# Shaping a minibinder against a NifU family protein

The target was a SUF system NifU family protein from an Erysipelotrichia bacterium, a member of a family that helps assemble iron-sulfur clusters.

Target sequence: MHTIKDNPILKREIMMDHYESPRNFQLSNDSFYRQIHVYSQSCQDDIHLQILINKDIIEDVRFEGKACVIATAATSIMTELIKGCSIKQANEIIENYFAMINQKEYDENLLKEAVALETIGKQANRISCATLSWNGLKELLNENEKKQSESNKN

The starting design, a 72-residue minibinder: LSEEEVEEFLEMTRKYADQMAFLIDSPAFELEEAGGDGARSRRIIRLFLDESERLYERFREKMIRRFVERRQ

Structure prediction before any mutation:
Amino acid sequence: MHTIKDNPILKREIMMDHYESPRNFQLSNDSFYRQIHVYSQSCQDDIHLQILINKDIIEDVRFEGKACVIATAATSIMTELIKGCSIKQANEIIENYFAMINQKEYDENLLKEAVALETIGKQANRISCATLSWNGLKELLNENEKKQSESNKN
Amino acid sequence: LSEEEVEEFLEMTRKYADQMAFLIDSPAFELEEAGGDGARSRRIIRLFLDESERLYERFREKMIRRFVERRQ
Repeated sequence: MHTIKDNPILKREIMMDHYESPRNFQLSNDSFYRQIHVYSQSCQDDIHLQILINKDIIEDVRFEGKACVIATAATSIMTELIKGCSIKQANEIIENYFAMINQKEYDENLLKEAVALETIGKQANRISCATLSWNGLKELLNENEKKQSESNKN
Repeated sequence: LSEEEVEEFLEMTRKYADQMAFLIDSPAFELEEAGGDGARSRRIIRLFLDESERLYERFREKMIRRFVERRQ
């Protein structure tokens, strides 16, 4: 029940499950989704990420692409953590995820299954795979904030 | 084989290779600690070999199912 943090076999099983059965793994044709393409030359990971934001709530998060186990699992887990969150909640989750990857203190209850990726932060050559889509999400959220600021110019 | 069947085969092969690469790197990543005891290292190696065998059997079963069952 507890703790993914202390169970390396569970961490591996979580990542393999999300690789074999990725969640939210289908892009939408709806033009209201915001989309970003993220690519890692080192791992040749190729991911398209979408979010749908309505009234400060991330109503839907989707992705497609071909990537390694780590990048695919990290993205699949992210889509489930972020779906239904306010933008403020999503930013808090993002801060805790990067804190975890950087071997700093983080809230295990906030990150849930993303804790499976904790030990990846100890391998510099794998960090880019674990953070690729999370950086894409940060960029999509920044673009949304920028557009809201522009519409409030008046 | 049709173009669709070739693509499915290549996708399964790619996924198998991805999972094997992940497993090969994981034992060294999760080896740690404790005092140079060979027993822990041997346990981790055994776990890796067991997982590799499981993945191989799943891949083999999928391939057999796709090619043998279509042989009718």

The site on the target was mostly helical, mixing hydrophobic and aromatic residues (including I9, M15, M16, Y19, V69 and I70) with charged ones (including R12, E13, E20, K122 and R126). All structures and binding outcomes here were computational estimates, and none was measured. In each round, a script applied a few swaps to the running best, initially the starting design, and the result was compared with it.

## Round 1

The swaps were E to V at position 11 and F to W at position 22, both in the binder's first helix. The starting design had no reliable placement on the target, so the old residues' contacts were unknown.

Predicted affinity was about the same, and the starting design stayed. The variant's placement was also uncertain, leaving the fit of the larger ring unclear.

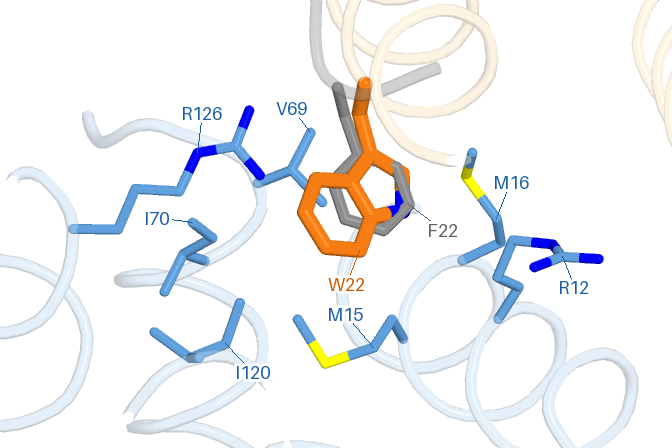
F to W at position 22, with the old side chain gray, the new one orange, and target residues including M15, M16, V69 and I70 blue. Only one of the repeated predictions is pictured each time, with dashes for its possible hydrogen bonds; the description keeps to bonds found in a majority of the models.

## Round 2

This round made F to E at position 22 and D to N at position 25, first-helix residues without known partners.

Predicted affinity was lower, and both swaps were dropped. Trading a ring for a charge may have removed useful hydrophobic surface, though no dependable contacts supported that inference.

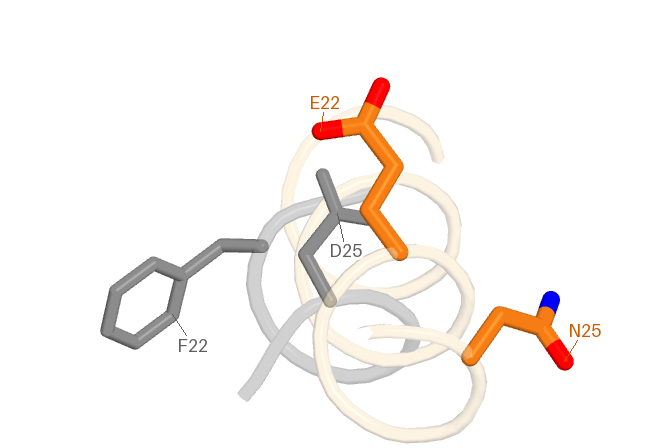
F to E at position 22 and D to N at position 25, with the old binder overlaid on the new pose.

## Round 3

Three first-helix residues with undefined contacts changed: Q to R at position 19, F to Y at position 22 and F to M at position 29.

The predicted affinity held roughly level, so the running best stood. The pose remained unsettled, but tyrosine, like tryptophan, may have been tolerated because it preserved a large aromatic ring.

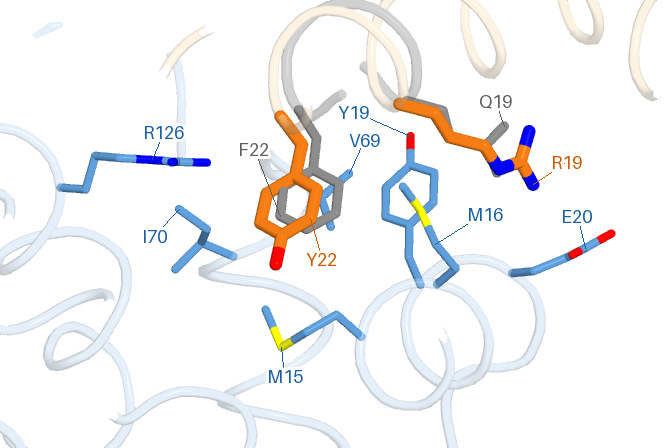
F to Y at position 22 and Q to R at position 19, with target residues including M15, M16, Y19 and E20.

## Round 4

F to L at position 22 in the first helix came with L to F at position 47 and R to L at position 54 in the second. None had established contacts.

The variant had lower predicted affinity and was discarded. Extra hydrophobicity on the second helix did not produce a reliable pose, and the cause of the decline was unclear.

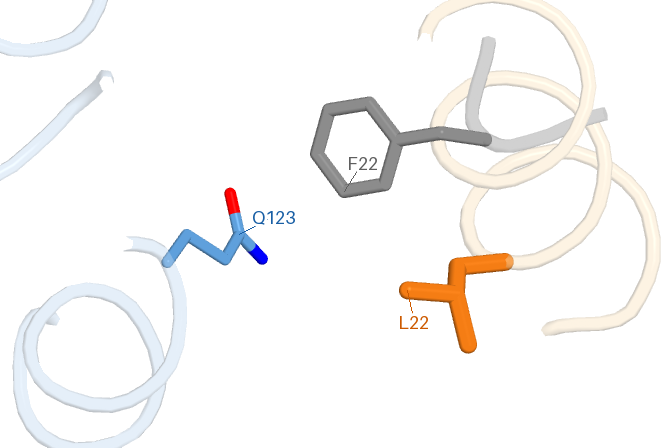
F to L at position 22 with target Q123, the old binder overlaid on the new pose.

## Round 5

Two first-helix neighbors, their partners unknown, traded identities: R to K at position 14 and K to R at position 15.

Although charge was conserved, predicted affinity was lower and the pair was dropped. Lysine and arginine differ in shape and hydrogen bonding, but the uncertain pose could not show whether that mattered.

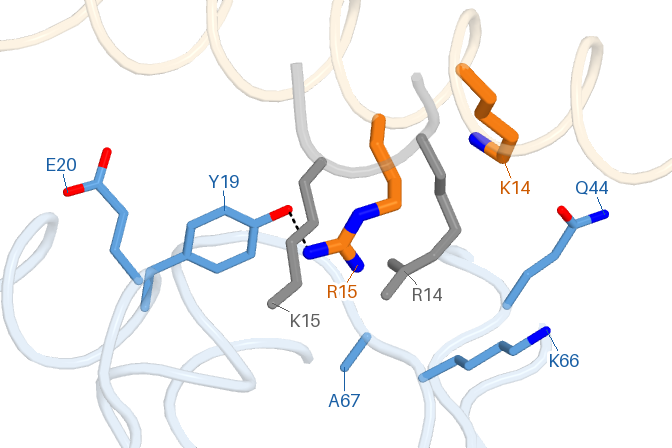
R to K at position 14 and K to R at position 15, with target residues including Y19, E20 and K66.

## Round 6

The swaps were F to H at position 22 in the first helix, plus L to F at position 47 and E to V at position 51 in the second. Their original contacts were unresolved.

Predicted affinity came out lower, leaving the running best in place. Histidine's smaller, more polar ring may have been a poor substitute for phenylalanine, but there was no trustworthy pose to check.

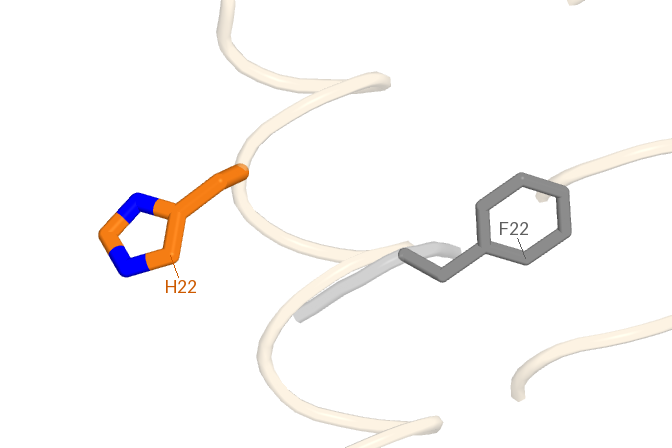
F to H at position 22, with the old binder superimposed on the new pose.

## Round 7

The first helix received R to H at position 14, D to F at position 18 and E to V at position 30, replacing charged residues with no assigned partners.

This combination was set aside with lower predicted affinity. Its placement was too uncertain to explain why.

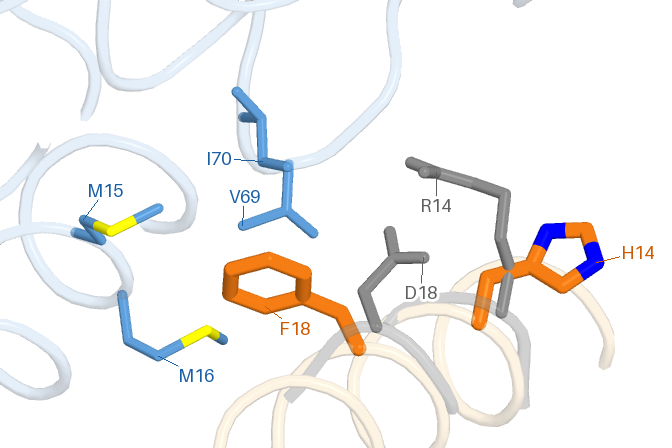
D to F at position 18 and R to H at position 14 with target M15, M16, V69 and I70, the old binder overlaid on the new pose.

## Round 8

Three side chains with unknown contacts became smaller: F to G at position 22 in the first helix, and L to A at position 55 and R to T at position 58 in the second.

Predicted affinity was lower, and none was kept. No clear pose emerged, although glycine could have hurt by removing the ring and loosening the helix.

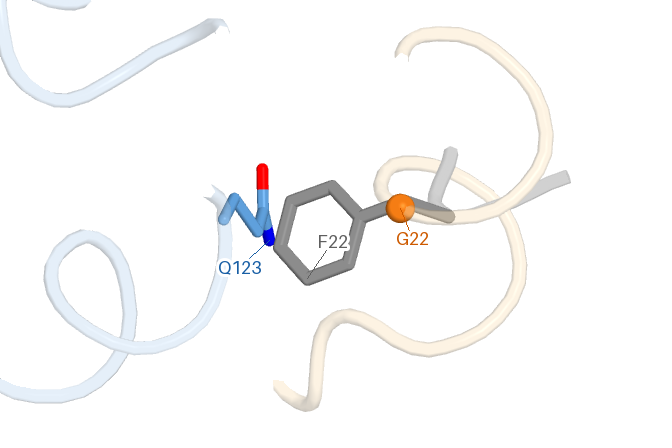
F to G at position 22 with target Q123, the old binder superimposed on the new pose.

## Round 9

R to G at position 14 was paired with L to M at position 23, both in the first helix and without defined partners.

The pair gave lower predicted affinity and was dropped. Glycine's low helix propensity was a possible cause, but the contacts remained unresolved.

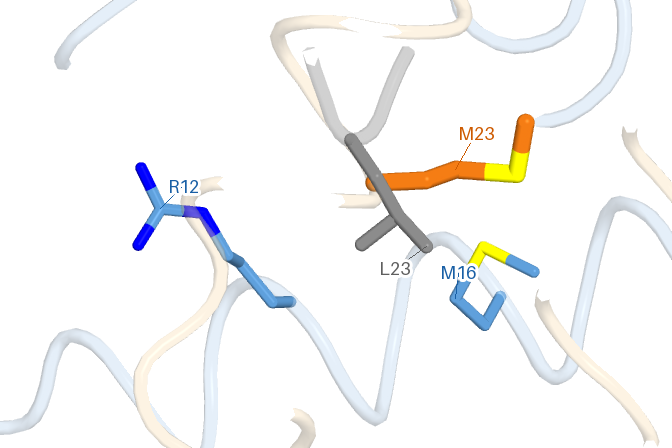
L to M at position 23, with target R12 and M16.

## Round 10

The first helix took K to D at position 15, D to E at position 25 and S to K at position 26. What the old residues touched was unknown.

With predicted affinity lower, the starting design remained the running best. The rearranged charges may have suited the site poorly, though no reliable pose showed how.

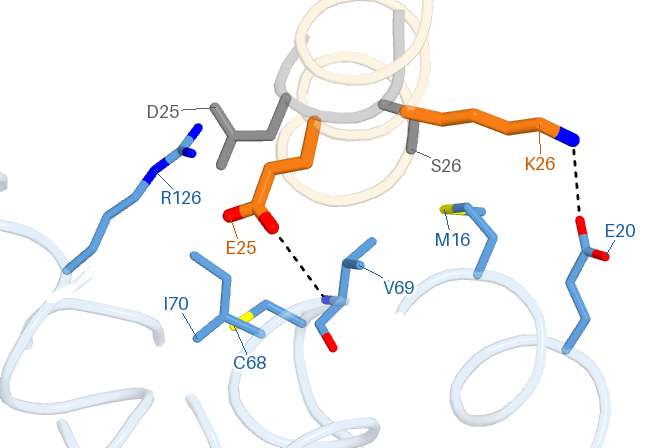
D to E at position 25 and S to K at position 26 with target residues including M16, E20 and R126, the old binder overlaid on the new pose.

## Round 11

The swaps were D to N at position 18 and D to E at position 25 in the first helix, and L to D at position 47 in the second. None had known contacts.

Predicted affinity was much higher, and this variant became the running best, now with a well-defined pose. Binder N18 lay against target Y19 and hydrogen-bonded to it, E25 formed a salt bridge with target R126, and D47 rested against target I9.

A neutral amide may have suited the tyrosine better than an acid, while glutamate offered more reach toward the arginine. No swap could be credited alone, and E25 had also appeared in round 10's losing combination.

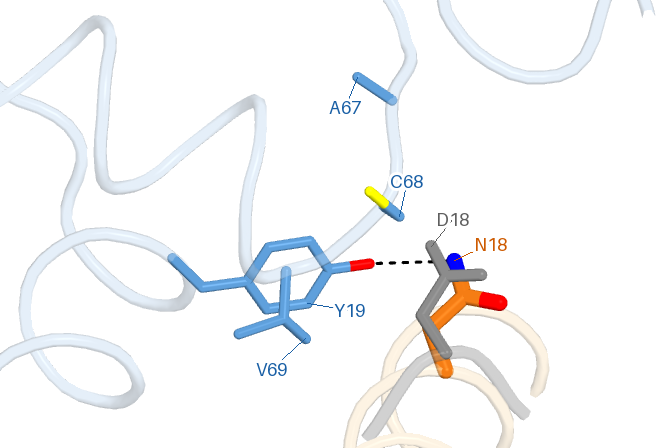
D to N at position 18, with target Y19, A67, C68 and V69.

## Round 12

P to A at position 27 in the first helix accompanied D to N at position 50 in the second. Neither old residue consistently touched the target.

The result was higher predicted affinity, and both swaps were carried forward. Neither new residue made a lasting contact, but binder L55 now met target M16. Replacing proline may have regularized the helix, an indirect effect the contacts could not establish.

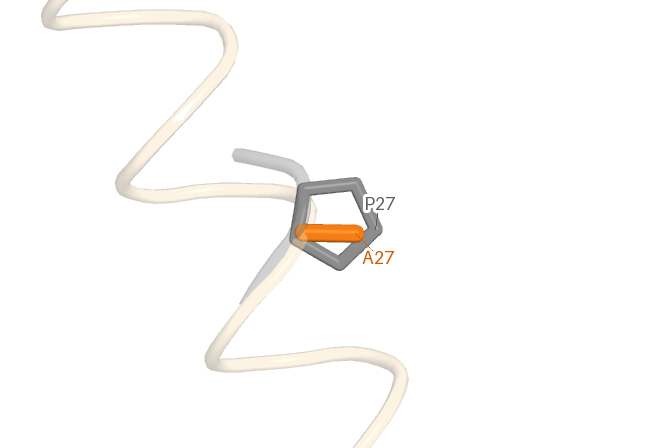
P to A at position 27 of the binder.

## Round 13

The second helix received D to V at position 47 and K to Y at position 62. In the running best, D47 only grazed target I9 and R12, while K62 formed a salt bridge with target E20.

Predicted affinity was essentially unchanged, and the swaps were not kept. V47 nestled against target I9, whereas Y62 found no stable partner. A hydrophobic gain may have offset the lost salt bridge, or both changes may have mattered little.

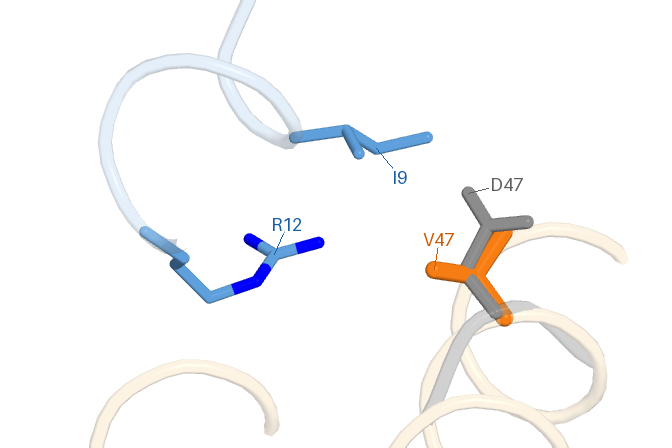
D to V at position 47, with target I9 and R12.

## Round 14

This round combined N to I at position 18 and F to G at position 29 in the first helix with K to N at position 62 in the second. N18 had hydrogen-bonded to target Y19, F29 had lain against target K122 and Q123, and K62 had paired with target E20.

Predicted affinity was much lower, and the variant was rejected. I18 still touched target Y19 but lacked the hydrogen bond, while G29 and N62 had no persistent contacts. These losses probably outweighed any relief from binder R14 no longer sitting near the similarly charged target K66.

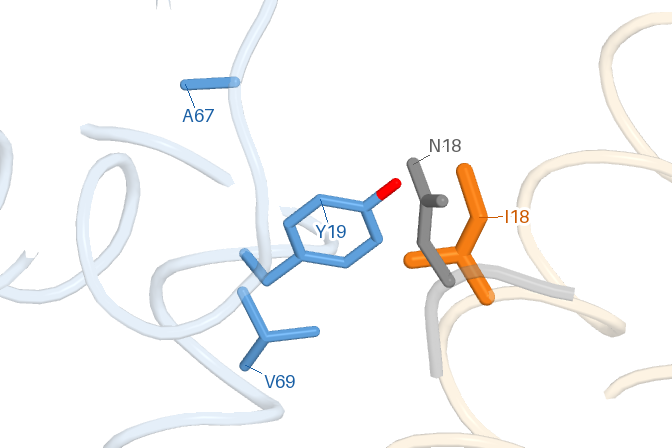
N to I at position 18, with target Y19, A67 and V69.

## Round 15

The swaps were Q to M at position 19 in the first helix and I to Y at position 64 in the second. Q19 had touched target M16 and Y19 and hydrogen-bonded to target E20; I64 had no regular partner.

Predicted affinity was higher, making this the running best. Binder M19 lay against all three target residues without the hydrogen bond, and Y64 made no lasting contact. Elsewhere, binder E51 gained contact with target I9 and binder R54 formed a salt bridge with target E13, while binder L55 left target M16. Flexible, nonpolar methionine plausibly suited its hydrophobic neighbors, though its effect was not isolated.

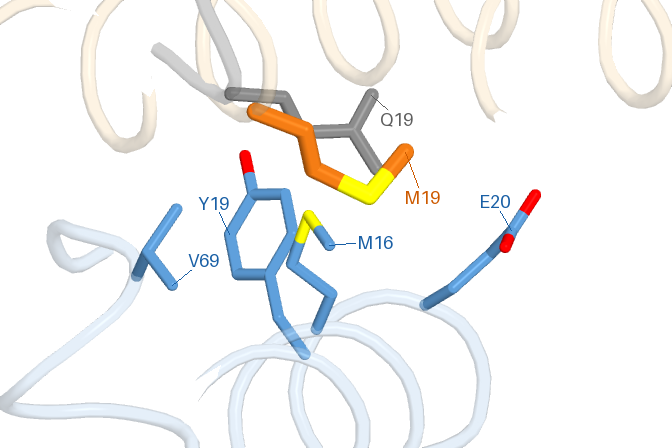
Q to M at position 19, with target M16, Y19, E20 and V69.

## Round 16

F to D at position 29 in the first helix came with E to D at position 51 in the second. F29 had rested against target K122 and Q123; E51 had touched target I9 and formed a salt bridge with target R12.

The variant had much lower predicted affinity and was discarded. D29 hydrogen-bonded to target Q123 and formed a salt bridge with target R126, while D51 kept target R12 but lost I9. The new polar contacts apparently could not repay the lost packing, perhaps because charged groups must shed water to make them.

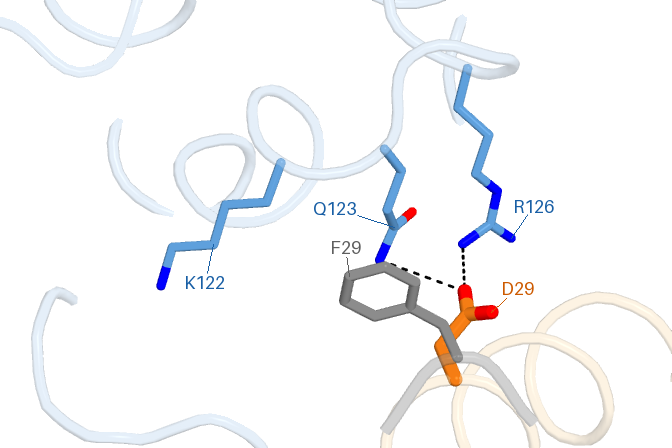
F to D at position 29, with target K122, Q123 and R126.

## What this target wanted

The overall best was the round 15 design, carrying the swaps from rounds 11, 12 and 15. It had a confidently modelled interface and much higher predicted affinity than the start.

Final sequence: LSEEEVEEFLEMTRKYANMMAFLIESAAFELEEAGGDGARSRRIIRDFLNESERLYERFREKMYRRFVERRQ

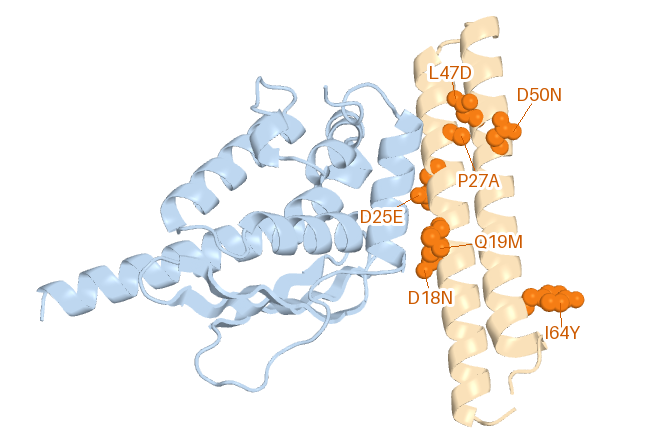
The final complex, with the target pale blue, the binder pale orange and side chains differing from the start as orange spheres.

The predictions favored a hydrophobic center on the binder's first helix. F22 lay against target R12, M15, M16, V69, I70 and R126, and only variants with tryptophan or tyrosine in its place held level. Binder M19 and L23 covered target M16, binder K15 and the amide of N18 engaged target Y19, and the ring of binder F29 met target K122 and Q123.

Around that center, the favored design supplied complementary polar groups. Binder E25 and S26 engaged target R126, binder E30 and E51 paired with target R12, binder R54 with target E13, and binder R58 and K62 with target E20. Binder D47 and E51 also touched target I9.

The predictions disfavored combinations that put a smaller or charged residue at position 22, glycine or aspartate at 29, or a hydrophobic residue at 18. Because swaps always came together, these preferences were inferences, but they pointed toward preserving aromatic packing and placing matched charges around it.